# Editing a nanobody against CusF

The target is the copper binding protein CusF from Klebsiella.

Target sequence: MNRQDDTVTTYSANGVIKTWRDNSVSIAHSPVAQLNWPAMTMNFALDDYQGEKLAAGQQVNFTFRQTDSGYALVSITAQ

Starting nanobody, numbered sequentially along the chain: QLQLVESGGGLVQPGGSLRLSCEASGSISSFPGVAWYRQAPGKQRELVAWISSGGDIYYADSVKGRFTISRDNAKNTVYLQMNSLRPEDTAIYYCAAVDIIGGRPVFHWGKGTPVTVSS

Predicted structure:
């Protein structure tokens, strides 16, 4: 229970959607300074995502969080 | 398994140039990309430049226009040409190959090559 920590640590990034699958989205993202990541293509789980599907090729801003098995999409919007 | 060895660092005056090399023990082209990072004393390691296996390139704003990353797949080597060097470029420069394993980035770091820019 995260009463005092209602804010889950989330990271912000931008990129281009490569593929959108039933349970994950692949995004070629720009560097993520908060994590000292270079530009790369990563998969983000959709298990907790309840928004609309976006199209491959769209430029997006998105947020994500770390999970036990990788990373999960939190929010995503077209630029 | 993959081993990265940086070379080409040294002492140089402001305005000078250096070319860093990052030689890999295996096929570097099989990785999603290779980056140069740098770390000045007391500071966090920061991304300087990146080149993907597909040829996409990124530079940090602080080095854009002065540094050039390139790759020679036949030699399994990535280069960082550093021109117009400034004292704030002083750092240990690290090469990293980045892979995605189990949904997470995995970094293979070299040992670093020191660069000092000073009169």
């Amino acid at each position: 229970m995260n009463r005092q920590d209602d804010t889950v640590t989330t990271y912000s990034a931008n990129g281009v959607i490569k593929t959108w699958r039933d349970n994950s989205v692949s995004i070629a993202h720009s560097p993520v300074a908060q994590l000292n990541w270079p530009a790369m293509t990563m998969n983000f789980a959709l298990d907790d995502y309840q928004g609309e599907k976006l199209a491959a090729g769209q430029q997006v801003n998105f947020t994500f969080r770390q999970t036990d098995s990788g990373y999960a999409l939190v929010s995503i919007t077209a630029q | 398994q993959l081993q990265l060895v940086e070379s080409g660092g040294g002492l140089v005056q402001p305005g000078g140039s250096l070319r860093l090399s990052c030689e890999a023990s295996g096929s570097i082209s099989s990785f999603p990309g290779v980056a140069w990072y740098r770390q000045a004393p007391g500071k966090q390691r920061e991304l300087v430049a990146w080149i993907s296996s597909g040829g996409d390139i990124y530079y940090a704003d602080s080095v854009k226009g002065r540094f050039t990353i390139s790759r020679d797949n036949a030699k399994n080597t990535v280069y960082l040409q550093m021109n117009s060097l400034r004292p704030e470029d002083t750092a240990i420069y690290y090469c990293a190959a980045v892979d995605i394993i189990g949904g997470r980035p995995v970094f293979h770091w070299g040992k670093g090559t020191p660069v000092t820019v000073s009169s």

All structures and binding outcomes here are computed predictions, and none has been measured in an assay.

1. Under Phe31Leu, the interface with the target is predicted to become stronger. Neither side chain at this CDR1 position keeps a lasting contact with CusF, although binder Trp50 in CDR2 picks up a contact with target Met40. Any benefit is probably indirect, and the contacts do not show how it arises. The edit is kept, and this design becomes the current lead.

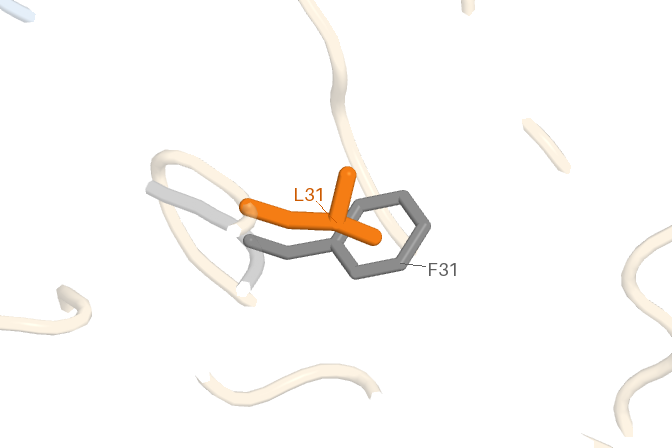
Phe31Leu, with the old side chain in gray and the new one in orange; target residues, blue in close-ups, are too distant to appear here. In every panel, a dashed line is a polar contact in that particular model; the discussion ignores those that don't recur across predictions.

2. When Val98Tyr is applied in CDR3, modelled binding weakens relative to the current lead. Valine only grazes target Pro38 and Met40, while tyrosine rests against both and hydrogen bonds to the backbone of target Ala39. Binder Trp50, however, loses Met40. The larger ring may crowd a patch that Trp50 already occupies, so its added contacts bring no net gain. The edit is dropped.

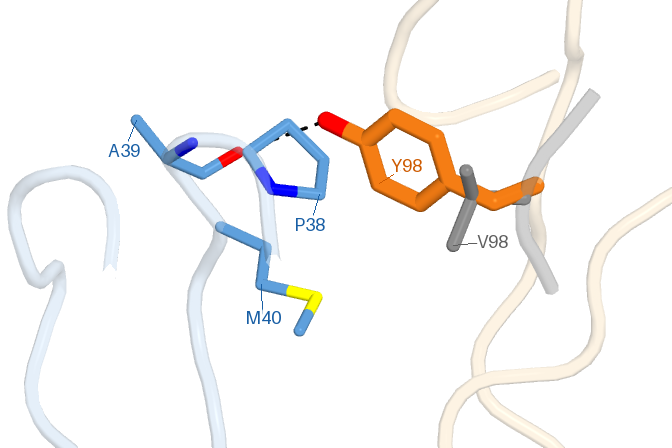
Val98Tyr with target Pro38, Ala39 and Met40.

3. The CDR3 edit Gly103Asn in the binder is predicted to leave binding about as it is. Glycine lightly brushes target Met42, Ser69, Gly70 and Tyr71, and asparagine adds only a similarly faint contact with target Asn43. Binder Trp50 loses target Met40 and binder Arg104 loses target Tyr71, which suggests that neither contact is decisive alone. The current lead keeps glycine.

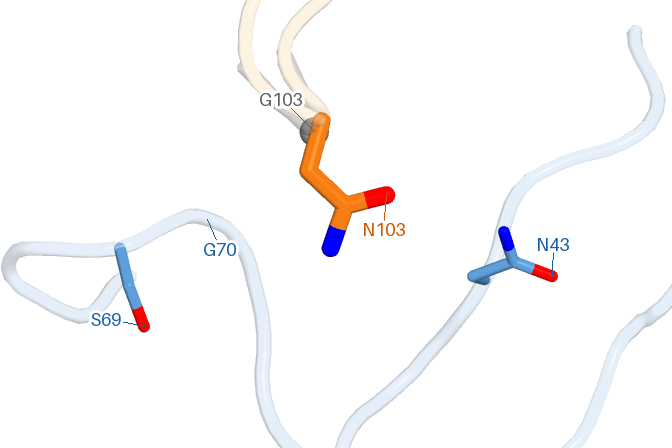
Gly103Asn with target Asn43, Ser69 and Gly70.

4. The predicted outcome of Ser29Asp for engagement of the target is essentially no change. This CDR1 position has no persistent contact with CusF as either serine or aspartate, so the added negative charge presumably has no close partner to attract or repel. The edit is not carried forward.

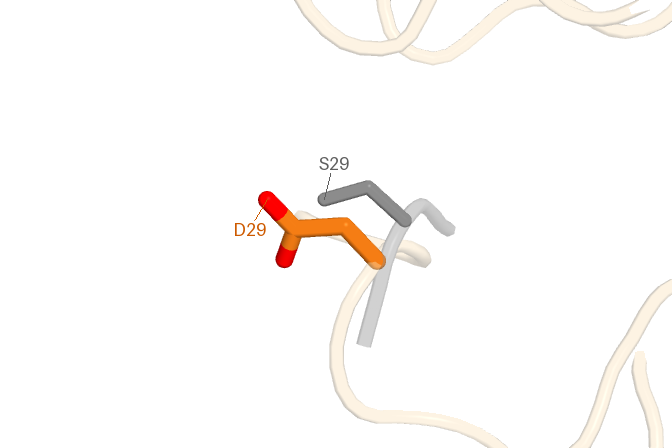
Ser29Asp, with no target residue near enough to draw.

5. Under Arg104Pro, the interface is expected to become far weaker. In the current lead, this CDR3 arginine lies against target Gln66, Gly70 and Tyr71 and hydrogen bonds to the backbone of target Thr67 and Asp68. With proline, the binder cannot be placed reliably on CusF. Proline lacks both the reach and the hydrogen bond donors of arginine, and its ring may also distort the loop. Arginine stays.

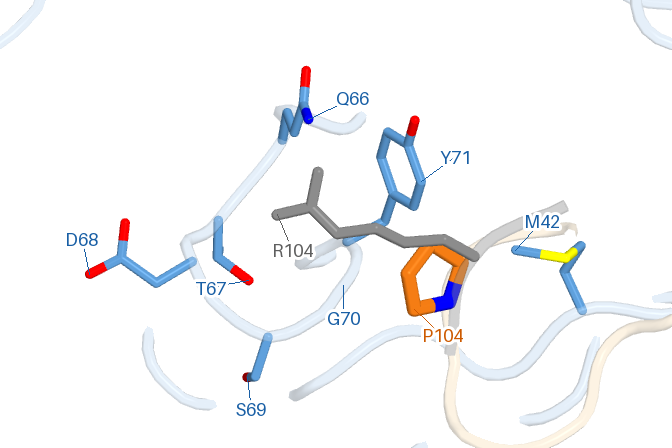
Arg104Pro with target Met42 and the stretch from Gln66 to Tyr71.

6. When Phe107Arg is applied, predicted binding weakens sharply. The CDR3 phenylalanine sits against target Trp37 and Pro38. Arginine gives up that packing for a hydrogen bond to the backbone of target Asn36, and binder Trp50 loses target Met40. A flexible, charged side chain seems a poor substitute for a flat ring on this nonpolar surface, even when it finds a polar partner. The edit is discarded.

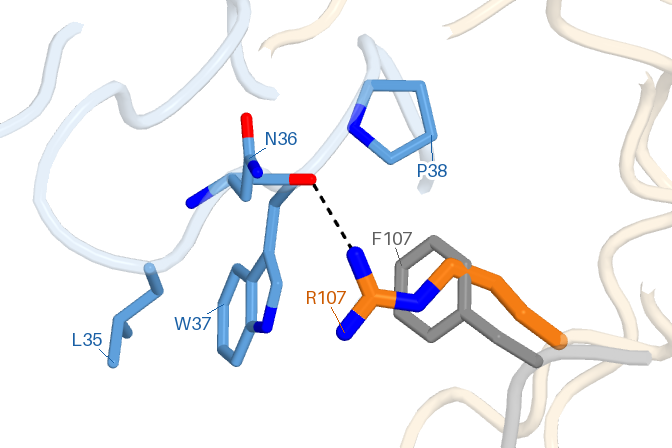
Phe107Arg with target Leu35, Asn36, Trp37 and Pro38.

7. The CDR3 edit Arg104Leu in the binder is predicted to weaken binding. Leucine still meets target Gly70 and Tyr71, but the contact with Gln66 and the hydrogen bonds to the Thr67 and Asp68 backbone are gone. The loss is smaller than with proline, suggesting that nonpolar packing supplies part of arginine's contribution and that its long reach and polar tip supply more. The current lead is unchanged.

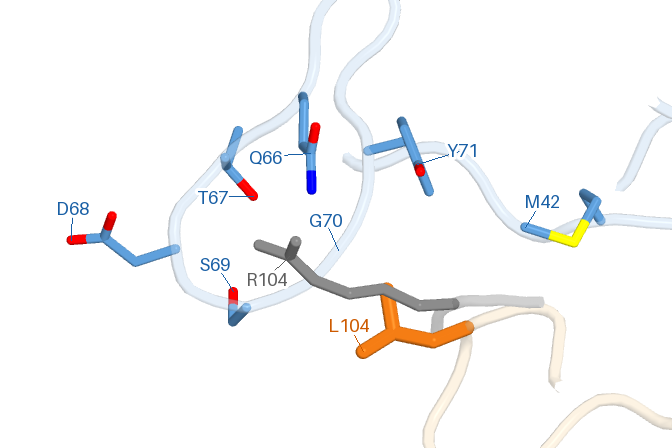
Arg104Leu with target Met42 and residues Gln66 through Tyr71.

8. The computed outcome of Pro105Ala for engagement of the target is a large loss. This CDR3 proline nestles among target Trp37, Met40, Met42 and Tyr71, whereas the alanine variant has no dependable bound arrangement. The proline ring probably both fits this aromatic and methionine surface and holds the loop in shape, and a methyl group would do neither well. Proline is retained.

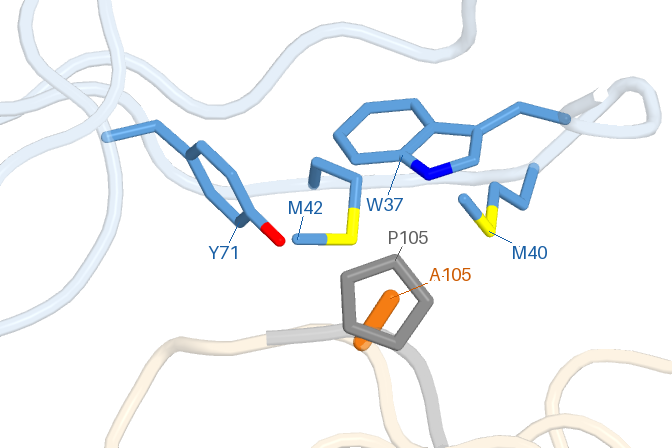
Pro105Ala with target Trp37, Met40, Met42 and Tyr71.

9. Under Ile100Tyr, the modelled interface becomes much weaker. Isoleucine in CDR3 leans on target Met42, a natural pairing of nonpolar side chains. The tyrosine variant yields no trustworthy complex, so its contacts cannot be read. The longer, rigid ring may simply not fit beside this target strand. The edit is dropped.

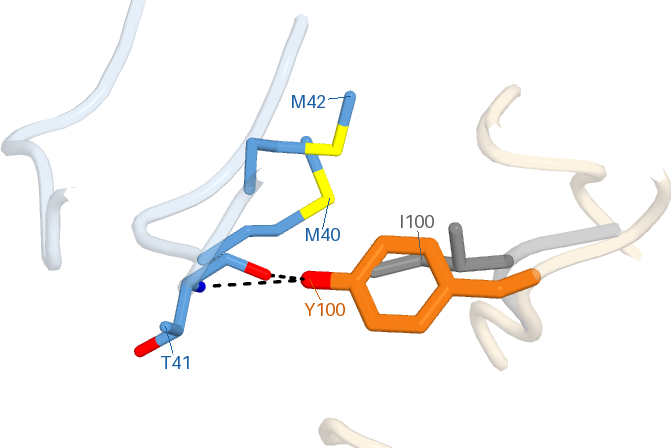
Ile100Tyr with target Met40, Thr41 and Met42.

10. When Tyr58Phe is applied in CDR2, binding is expected to persist largely unchanged. Both rings rest on target Pro31, and the edit removes only the hydroxyl group, which therefore appears to contribute little. Tyrosine remains in the current lead.

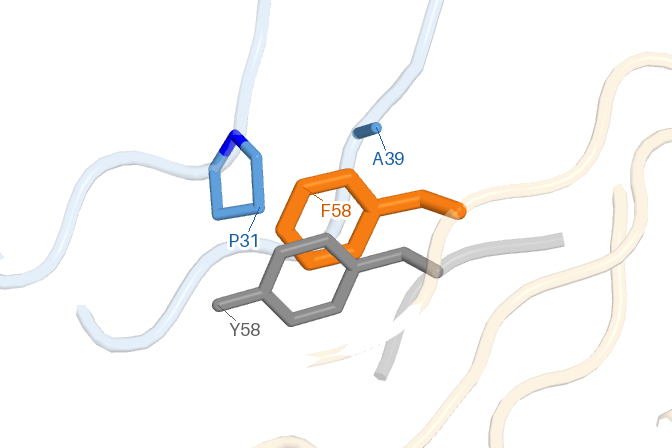
Tyr58Phe with target Pro31 and Ala39.

11. The CDR3 edit Phe107Pro in the binder greatly weakens predicted binding. The aromatic ring that covers target Trp37 and Pro38 is removed, and the binder's position becomes uncertain. Proline is nonpolar, but it is short and constrains the backbone. Taken with the arginine trial at this position, the result points to a need for a broad hydrophobic face. Phenylalanine stays.

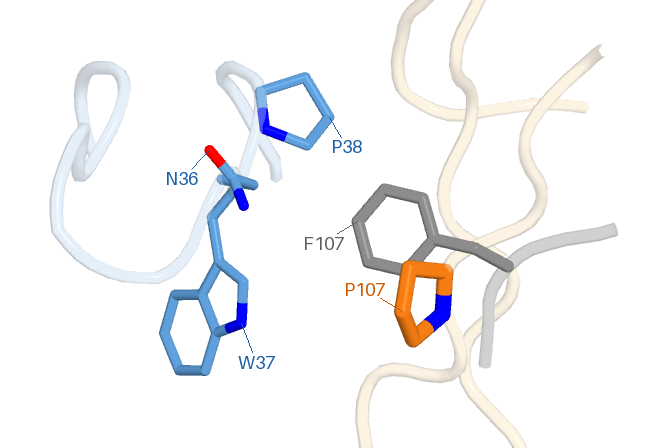
Phe107Pro with target Asn36, Trp37 and Pro38.

12. The predicted outcome of Val106Ile for engagement of the target is no appreciable change. Although both of its CDR3 neighbors contact CusF, position 106 does not do so consistently with either side chain, which may be why the extra carbon is tolerated. Binder Arg104 loses its contact with target Gln66 at no evident cost. The edit is not kept.

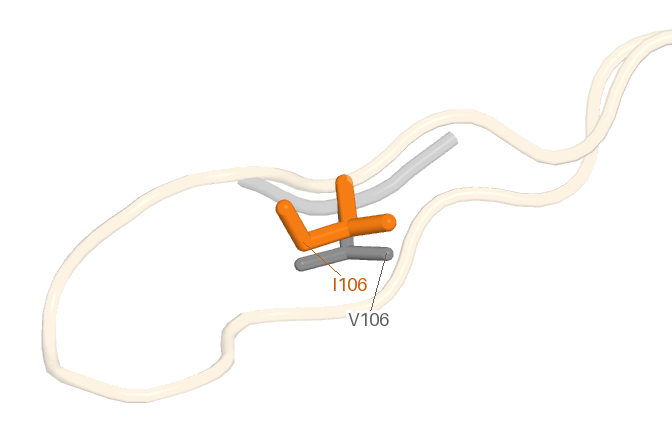
Val106Ile, with no target residue close enough to show.

13. Under Tyr58Asp, the interface is predicted to become stronger. Tyrosine lies against target Pro31, while the shorter, negatively charged aspartate hardly reaches it and gains no new partner. An aromatic ring thus seems unnecessary at this CDR2 position, but the contacts do not explain the improvement. The edit joins Phe31Leu in the current lead.

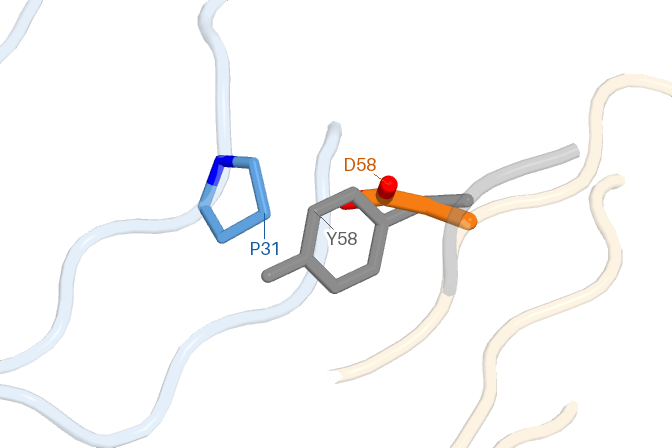
Tyr58Asp with target Pro31.

14. When Gly103Pro is applied, modelled binding falls far below that of the current lead. Glycine skims target Met42, Gly70 and Tyr71. Proline presses on target Ser69 and Gly70, and binder Trp50 loses target Met40. Since asparagine is tolerated here despite the same Trp50 loss, the likelier cause is the backbone: glycine and asparagine can adopt turn conformations that proline cannot. The edit is discarded.

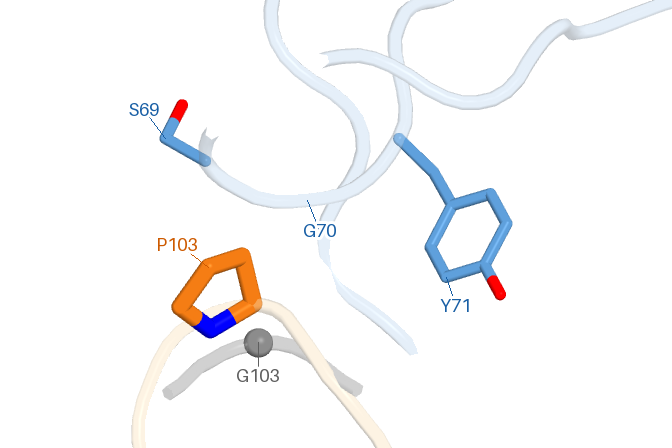
Gly103Pro with target Ser69, Gly70 and Tyr71.

15. The CDR3 edit Gly102Arg in the binder leaves predicted binding roughly as it is. Both residues make only glancing contact with target Ser69 and Gly70. The long side chain finds no new partner and presumably extends into solvent. The current lead keeps glycine.

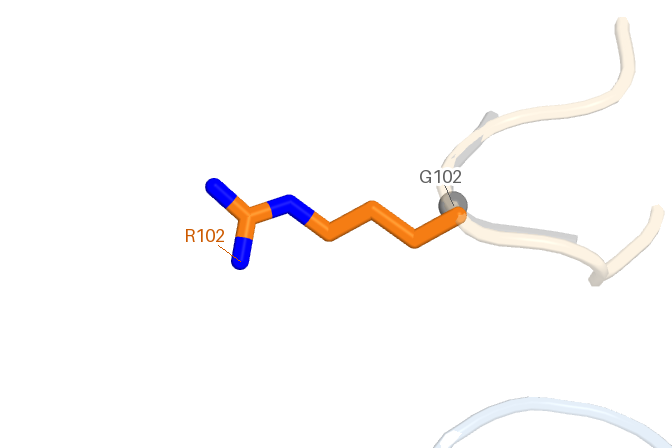
Gly102Arg, with no target residue within drawing distance.

16. The expected outcome of Pro105Leu for engagement of the target is a large loss. Proline contacts target Trp37, Met40 and Met42 in the current lead, and with leucine no convincing complex emerges. Leucine offers more nonpolar surface than alanine yet also fares badly, so the compact shape or backbone constraint of proline probably matters more than hydrophobicity alone. The edit is dropped.

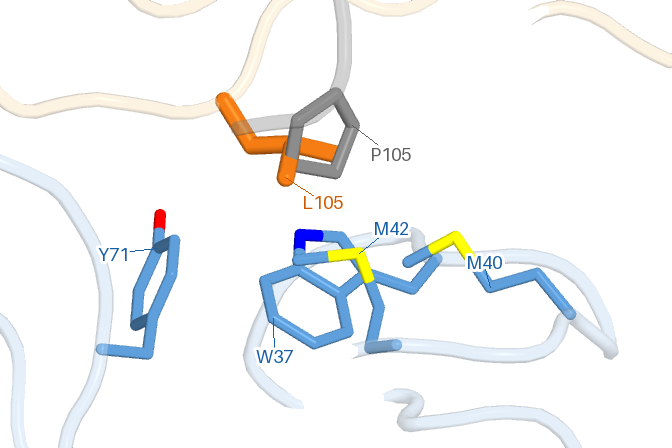
Pro105Leu with target Trp37, Met40, Met42 and Tyr71.

17. Under Pro105Met, the predicted interface becomes far weaker. Proline's fit against target Trp37, Met40 and Met42 again gives way to an uncertain placement of the binder. Methionine is flexible enough to adapt to many nonpolar sites, so this result supports the inference that the ring itself is needed. Proline is retained.

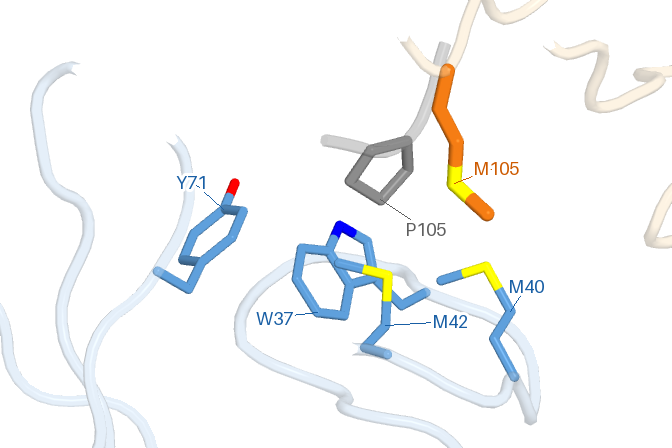
Pro105Met, laid onto the earlier design's pose, with target Trp37, Met40, Met42 and Tyr71.

The best design overall carries Phe31Leu/Tyr58Asp. It is predicted to engage CusF far better than the starting nanobody, with moderate confidence in the modelled interface.

Final sequence: QLQLVESGGGLVQPGGSLRLSCEASGSISSLPGVAWYRQAPGKQRELVAWISSGGDIDYADSVKGRFTISRDNAKNTVYLQMNSLRPEDTAIYYCAAVDIIGGRPVFHWGKGTPVTVSS

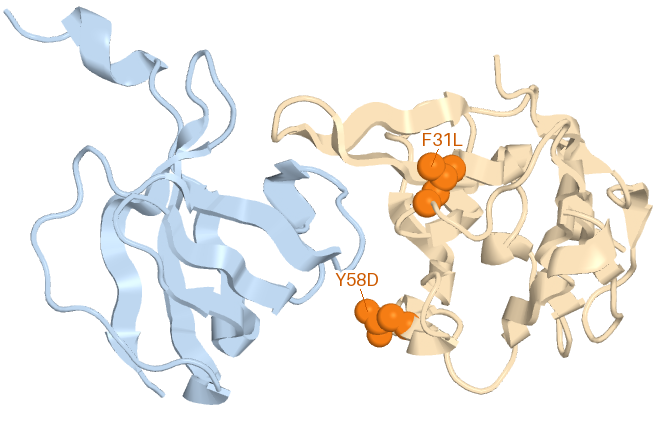
The final complex, with CusF in pale blue, the binder in pale orange and the side chains changed by Phe31Leu/Tyr58Asp as orange spheres.

The predictions favor a binder whose CDR3 closely fits the nonpolar surface formed by target Trp37, Pro38, Met40 and Met42. On the binder, that means proline at 105, an aromatic ring such as phenylalanine at 107 and a compact aliphatic side chain such as isoleucine at 100. Arginine is favored at 104, where it both lies along the target segment from Gln66 to Tyr71 and hydrogen bonds to its backbone.

Outside CDR3, binder Trp50 covers target Pro38, Ala39 and Met40 and hydrogen bonds to the Ala39 backbone. Binder framework residues Tyr37, Arg45 and Leu47 hydrogen bond with target Asn36, the latter two through their own backbones. None of these binder residues is edited, so their importance is inferred from contacts alone. Leucine at binder position 31 and aspartate at 58 are favored despite little or no direct contact, and the edits tried at 29, 102 and 106 make little difference.

The predictions disfavor replacing binder Pro105, putting proline at 103, 104 or 107, and introducing a bulky tyrosine at 98 or 100. They also disfavor giving up the hydrogen bonds of Arg104 for packing alone, or the aromatic packing of Phe107 for a hydrogen bond.